A proline in a surface loop is the landmark of this site on a DsrE/DsrF-like family protein, and both helices of a 69-residue minibinder start out resting against it. Nothing here is measured in a lab: the structures and the verdict on each edit are computed.

Target sequence: MRFRTFAVAGLIAMASGTGAMPAGAKQSVISDFGAITSVEGAGERPDRSLRYRVLFSVTKAAATPDKINPSLEKVARFLNLLGADGVRPAPGDVVVIVHGPATPIVVDDAAYAKTTGNSMNPNLALIGALTRAGVSVRVCSQALVGNKIAPATVDKVVHVDVSALTTMASLQLRGWALIPD

Starting binder, the first working design: KKLTADEQWAAIEKFFDEAFKALGEEMKKGNIDKYEYNKLQDKYLLEAMKKFAEANGEEFDEADSYFSQ

The predicted pose of the binder on its target:
Amino acid sequence: MRFRTFAVAGLIAMASGTGAMPAGAKQSVISDFGAITSVEGAGERPDRSLRYRVLFSVTKAAATPDKINPSLEKVARFLNLLGADGVRPAPGDVVVIVHGPATPIVVDDAAYAKTTGNSMNPNLALIGALTRAGVSVRVCSQALVGNKIAPATVDKVVHVDVSALTTMASLQLRGWALIPD
Amino acid sequence: KKLTADEQWAAIEKFFDEAFKALGEEMKKGNIDKYEYNKLQDKYLLEAMKKFAEANGEEFDEADSYFSQ
């Protein structure tokens, strides 16, 4: 606590001549993904009194296979936005369900190269970072079948659920808020 | 005595990093398959949820987690 108090006071004092807070002064939850920009005075800020049980539907494909999926990166951005205001969802409270055209993002590098021609799946580093931060990443089994993806090629940290429909319905009935794609 | 929020999260992230590395090695050796990996991953996540609740003086109910369903 001492370092944080003195560092914040020192930074503000040194930056007073410019009238701006230092860029990147806020703690980032996912450092490599989901970049945010602080906007002083913006409304509807993260609320420390809420329990953020949030379910992300990830169904849109990225424009090209060499880029991370923007819908998946939004999950990291959400964590970083909350983190900028001192809010951190508990382990297991943030869930991602991958389905539809987005489904190929959950496969290992070998399967990704075979399907897309890109030698590496760029989404795996993001999935790993989310999982280490306590996010549960899941994929629809019906979408795997429809995309002709063997469950064995799904990245090891990604759970295979019966369906996105039933996962989304069940979690919403239990009180998870849905962020649609 | 009582961990700060930052210390709690550092401990949780270290726990996950170590657990997933160990599970990855067992899977690489052929000792567990993907479905066993995911079941053990859920067990570790439940442990982290329990430790997080205890550290914050909260009661943990496994029935409130999607992992127990």
């Amino acid at each position: 606590m001492r370092f944080r108090t003195f560092a914040v006071a020192g930074l503000i004092a040194m930056a007073s001549g410019t009238g701006a807070m230092p860029a990147g002064a806020k703690q980032s939850v996912i450092s490599d993904f989901g970049a945010i920009t602080s906007v002083e005075g913006a409304g509807e800020r993260p609320d420390r009194s809420l329990r953020y049980r949030v379910l992300f539907s990830v169904t849109k494909a990225a424009a090209t296979p060499d880029k991370i999926n923007p819908s998946l990166e939004k999950v990291a951005r959400f964590l970083n936005l909350l983190g900028a205001d001192g809010v951190r969802p508990a382990p297991g409270d943030v869930v991602v369900i991958v389905h539809g055209p987005a489904t190929p993002i959950v496969v290992d590098d070998a399967a990704y190269a075979k399907t897309t021609g890109n030698s590496m799946n760029p989404n795996l580093a993001l999935i790993g970072a989310l999982t280490r931060a306590g996010v549960s990443v899941r994929v629809c089994s019906q979408a795997l079948v429809g995309n002709k993806i063997a469950p064995a090629t799904v990245d090891k940290v990604v759970h295979v659920d019966v369906s996105a429909l039933t996962t989304m319905a069940s979690l919403q009935l239990r009180g998870w808020a849905l962020i649609p794609d | 005595k009582k961990l700060t929020a930052d210390e709690q999260w550092a401990a949780i992230e270290k726990f996950f990093d170590e657990a997933f590395k160990a599970l990855g090695e067992e899977m690489k050796k052929g000792n567990i398959d993907k479905y066993e990996y995911n079941k053990l991953q859920d067990k570790y996540l439940l442990e982290a949820m329990k430790k997080f609740a205890e550290a914050n003086g909260e009661e943990f109910d496994e029935a409130d987690s999607y992992f127990s369903q």

What do Ile12Trp and Phe20Asn do in the binder's first helix?

Prediction: The design ranks better and becomes the working design. Ile12 touches only that proline, target Pro91, whereas the broader tryptophan also covers target Arg88 and Ala90. Asn20 gives up packing on target Thr131 and hydrogen-bonds to the backbone of neighbouring Arg132. The binder shifts too, and neither edit can take the credit alone.

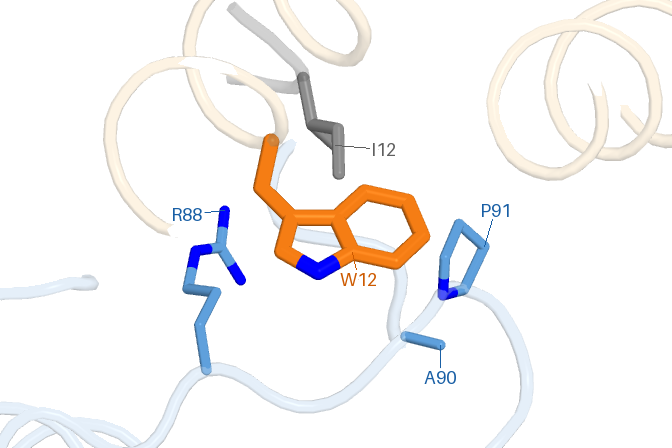
Ile12Trp beside target Arg88, Ala90 and Pro91, with the old side chain gray, the new one orange and target residues blue. Dashes in these pictures mark polar contacts in a single prediction; the text counts only contacts that most of the models share.

How does the binder fare with Phe16Ile and Tyr66Arg?

Prediction: It ranks far worse, so both edits are dropped. Phe16, in the first helix, lies against target Arg88, Pro91, Ala133 and Gly134, while isoleucine finds no lasting contact. In the binder's tail, Arg66 loses the tyrosine's hydrogen bond to target Arg138 and sits near target Arg174, where the positive charges may repel.

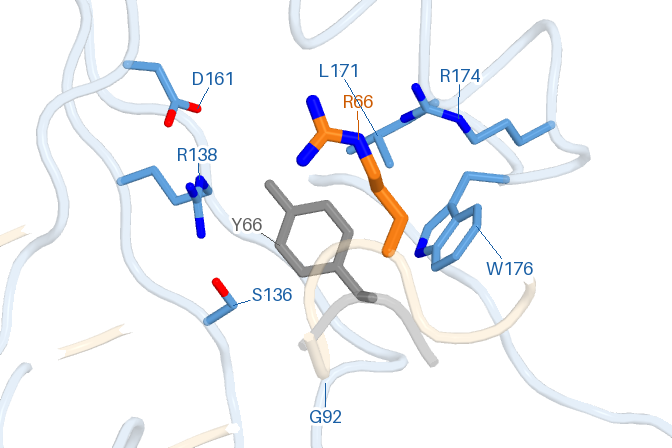
Tyr66Arg with target Arg138, Leu171, Arg174 and Trp176.

What about Asp6Leu, Phe16Trp and Tyr37His together?

Prediction: This is a poorer predicted binder, and the working design stands. The bulkier Trp16 leaves the phenylalanine's patch for target Thr131 and Arg132. In the second helix, His37 keeps target Lys156 but no longer reaches Val157. Binder position 6 has no regular partner before or after.

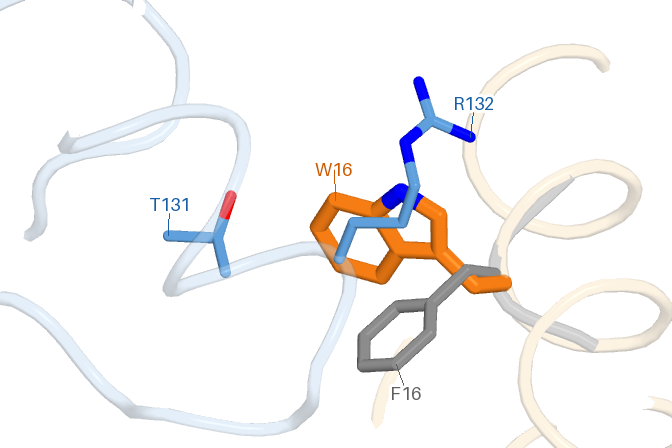
Phe16Trp near target Thr131 and Arg132, with the old binder laid onto the new pose.

Where do Trp12Met and Met27Gln leave the design?

Prediction: Far lower in the ranking, and neither is kept. Met12 abandons target Arg88, Ala90 and Pro91 for target Met14 as the binder moves. The polar Gln27, further along the first helix, loses methionine's packing on target Lys156. Either loss could matter.

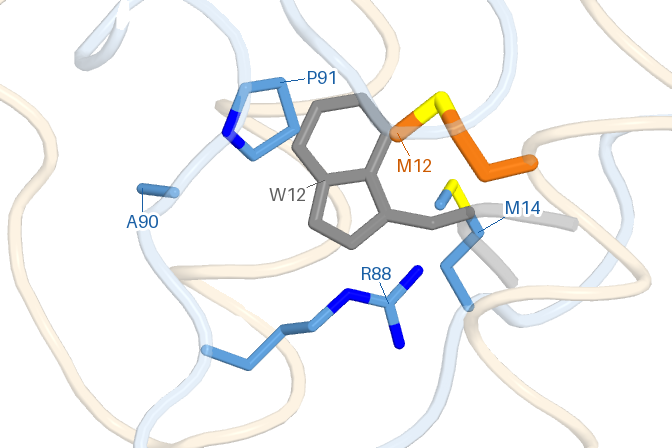
Trp12Met with target Met14, Arg88, Ala90 and Pro91.

What happens when Phe16Ile is paired with Lys34Met?

Prediction: The pair ranks far worse and is set aside. The binder cannot be placed reliably, so its new contacts are unknown. In the working design, Lys34 of the second helix hydrogen-bonds to the backbone of target Asp155 and Val158, which methionine's side chain cannot do. Removing the Phe16 ring may also contribute.

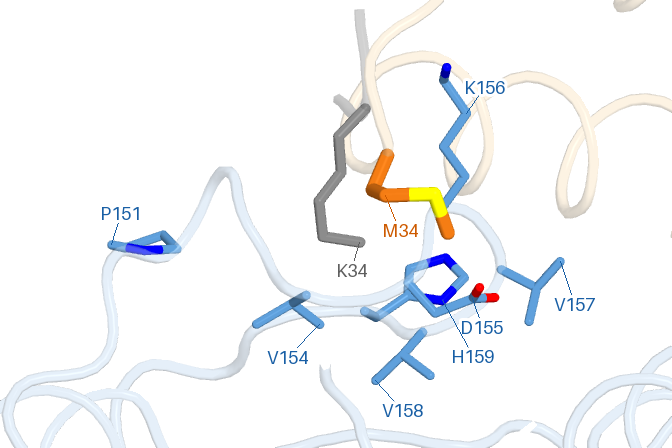
Lys34Met near target Val154, Asp155 and Val158, with the variant laid onto the earlier design's pose.

How do Asp33Glu and Tyr37Trp compare with the working design?

Prediction: They give a much poorer predicted binder and are not carried forward. Asp33, in the loop between the binder's helices, only grazes target Lys156, while Tyr37 rests on both Lys156 and Val157. The larger replacements may fit badly there, but the variant's position is too uncertain to tell.

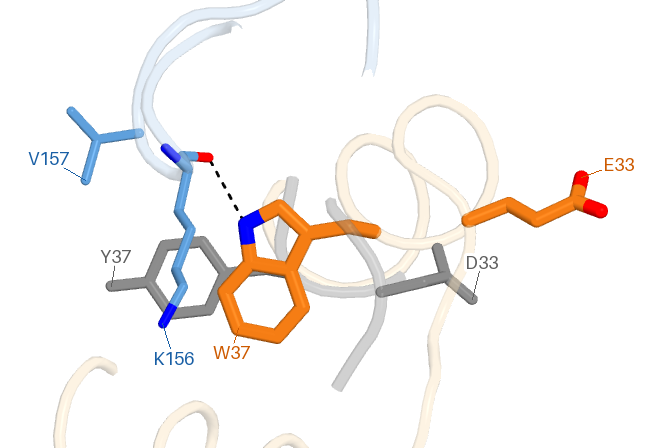
Tyr37Trp and Asp33Glu beside target Lys156 and Val157.

What follows from Ala5Phe and Trp9Asp, early in the first helix?

Prediction: A better predicted binder results, and it is the new working design. Where alanine has no stable contact, Phe5 takes over much of Trp9's surface, covering target Val29, Gly83 and Gly86 through Arg88. Asp9 forms a salt bridge with that arginine. The edits plausibly divide the work, one supplying a ring and the other a complementary charge.

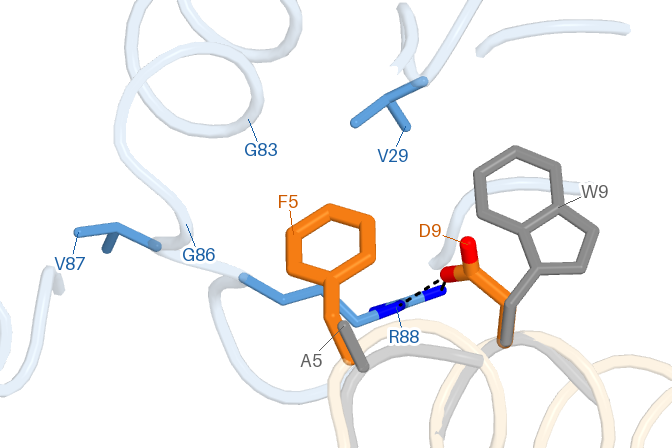
Trp9Asp and Ala5Phe with target Val29, Gly83 and Arg88, the old binder laid onto the new pose.

What is the effect of Asn20Phe with Met49Gln?

Prediction: The design ranks worse and is not adopted. Asn20 has no steady partner in the working design, and Phe20 adds packing on target Thr131 and Arg132. In the second helix, Gln49 trades packing on target Pro91 for a hydrogen bond to its backbone. These contacts do not explain the decline, though binder Phe16 and Lys34 lose some packing elsewhere.

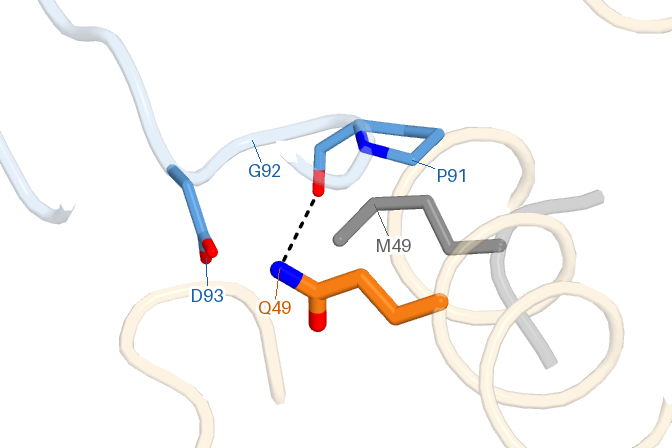
Met49Gln beside target Pro91, Gly92 and Asp93.

And if Met49Gln comes with Asp9Glu and Trp12Ile?

Prediction: This combination ranks better, and all three edits join the working design. The longer Glu9 keeps the salt bridge to target Arg88 and also packs against it and target Val29. Ile12 settles on target Ala133, leaving Pro91 and Gly134, which binder Phe16 now covers. Gln49 bonds to the proline's backbone as in the previous design, so the difference may lie in the first helix.

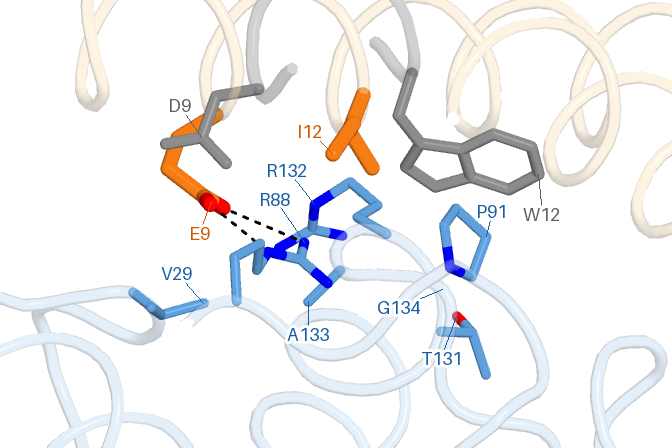
Trp12Ile and Asp9Glu with target Val29, Arg88, Pro91 and Ala133.

What do Gln8Tyr and Tyr35Ile bring?

Prediction: The binder ranks worse with them, so they are left out. Tyr8, in the first helix, leans on target Arg88, which glutamine only brushes. Ile35, in the second, loses faint contact with target Pro151 and Val160. Binder Glu9 also stops packing on Arg88, suggesting that the new ring displaces an existing contact.

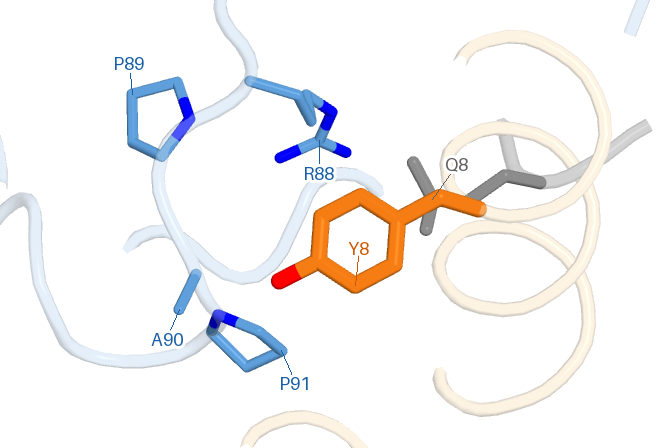
Gln8Tyr beside target Arg88 through Pro91.

How does Asn20Phe do on its own?

Prediction: It makes a better predicted binder and is kept. Asparagine hardly reaches target Thr131 and Val157, but the ring packs on both and on Arg132. The binder shifts, and its Asp17 gains a salt bridge to that arginine. This edit earns the credit here, although its earlier showing alongside Met49Gln suggests that the benefit depends on the surrounding residues.

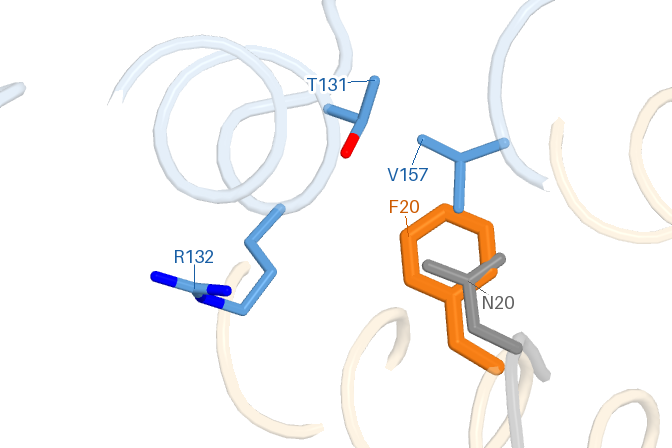
Asn20Phe among target Thr131, Arg132 and Val157.

What changes with Glu9Gln and Phe16His?

Prediction: The ranking worsens, and the working design is unchanged. Neutral Gln9 replaces the salt bridge with hydrogen bonds to target Arg88 and the backbone of target Ser28 and Val29. The more polar His16 leaves target Pro91 and Gly134, lying on Thr131 and Arg132. The new bonds apparently do not make up for the lost charge pairing or packing.

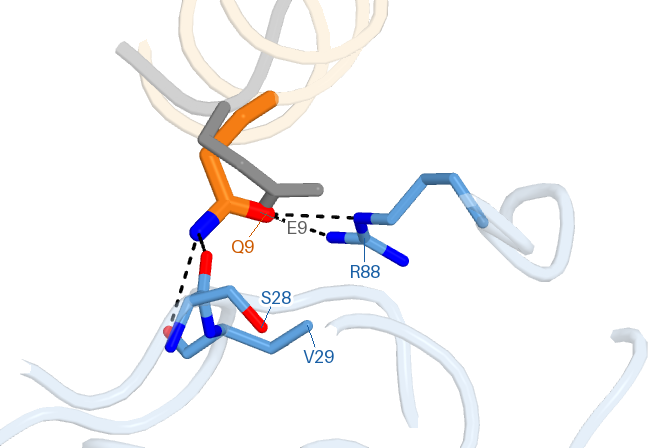
Glu9Gln with target Ser28, Val29 and Arg88.

Where does a design with Asp6Thr and Glu13Tyr rank?

Prediction: It ranks far worse, and both first-helix edits are discarded. Thr6 loses only a glancing contact with target Gln27. Tyr13 gives up a salt bridge to target Arg132, packing instead on target Arg88, Pro91 and Ala133 and bonding to the Pro89 backbone. Binder Glu9 loses its salt bridge too, so broken charge pairing is a likely cause.

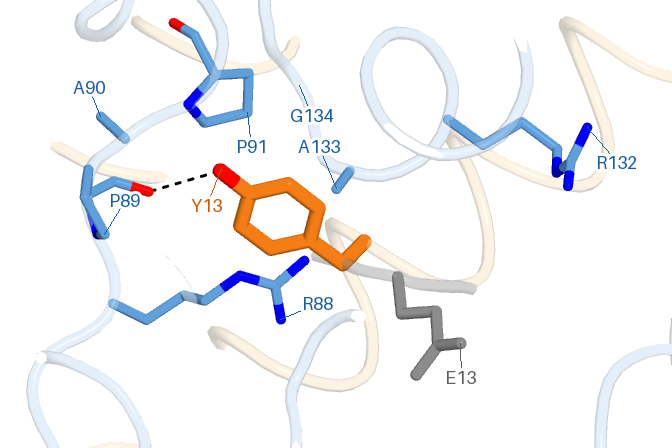
Glu13Tyr with target Arg88, Pro89, Pro91, Arg132 and Ala133, the old binder laid onto the new pose.

What comes of Phe20Tyr and Gln41Ser?

Prediction: A far poorer predicted binder, which is not taken forward. Gln41, in the second helix, bonds to the backbone of target Val157 and packs on it and His159; serine seems too short to do either. Tyr20 keeps target Thr131 and Val157 but loses Arg132. The two effects cannot be separated.

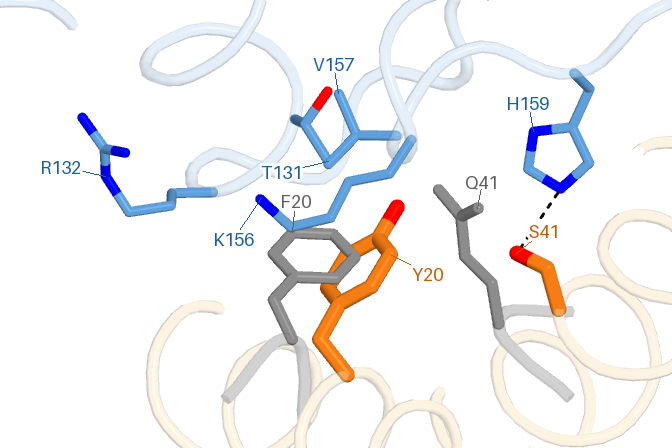
Phe20Tyr and Gln41Ser with target Thr131, Arg132, Val157 and His159.

How does the design respond to Phe20Trp and Leu45Tyr?

Prediction: It ranks about level, so the working design stays. Trp20 gains a hydrogen bond to target Thr131 but leaves Arg132, which also loses its salt bridge to binder Asp17. In the second helix, Tyr45 exchanges target Pro91 and Gly92 for Gly134 through Ser136, bonding to the Val135 backbone. Gains and losses may cancel.

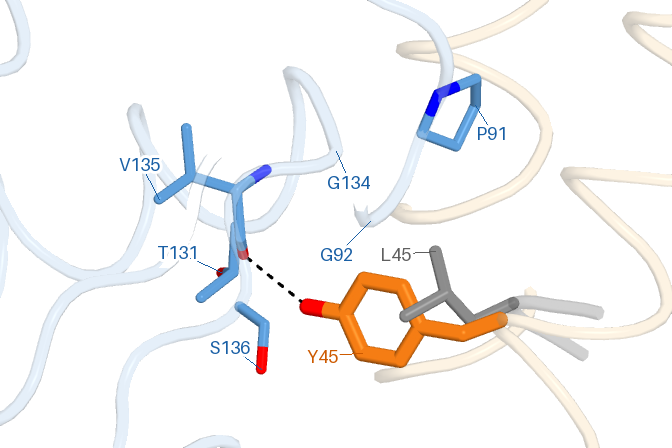
Leu45Tyr with target Pro91, Gly92 and Gly134 through Ser136.

Which design is best overall?

The one produced by Asn20Phe alone, which ranks far better than the start. Positions 12 and 20 are back to their starting residues, so its net edits are Ala5Phe, Trp9Glu and Met49Gln. Its interface is predicted with confidence.

Its sequence: KKLTFDEQEAAIEKFFDEAFKALGEEMKKGNIDKYEYNKLQDKYLLEAQKKFAEANGEEFDEADSYFSQ

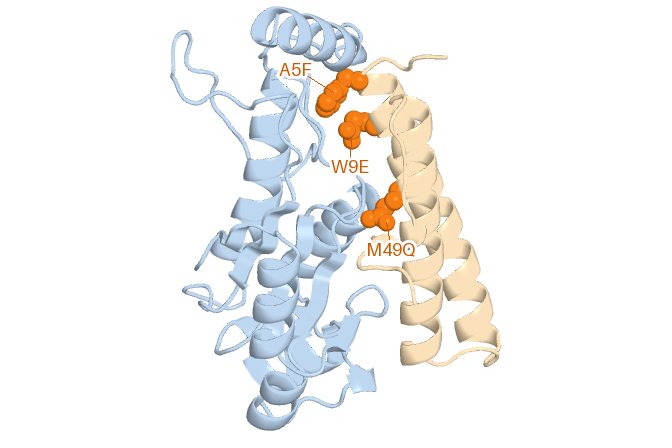
The whole final complex, with the target pale blue, the binder pale orange and side chains that differ from the start as orange spheres.

What does this target want from a binder?

Along the first helix, the predictions favor rings interspersed with acids. Binder Phe5 covers target Val29 and nearby glycines, Phe16 lies on target Pro91 and Gly134, and Phe20 spans target Thr131, Arg132 and Val157. Binder Glu9 pairs with target Arg88, while Glu13 and Asp17 pair with target Arg132. Position 12 takes isoleucine or tryptophan, apparently depending on its neighbours.

In the second helix, they favor polar side chains that reach the backbone of target Asp155 through Val158, as binder Lys34, Asn38 and Gln41 do, with Tyr37 packed alongside. Binder Leu45, Gln49 and Phe52 gather around target Pro91.

The predictions argue against replacing binder Phe16 or Tyr37, removing the acids at 9 and 13, stripping the hydrogen-bonding groups from 34 and 41, or putting a positive charge near target Arg174. Each of these cautions comes from edits made in combination, so the blame on any single position remains an inference.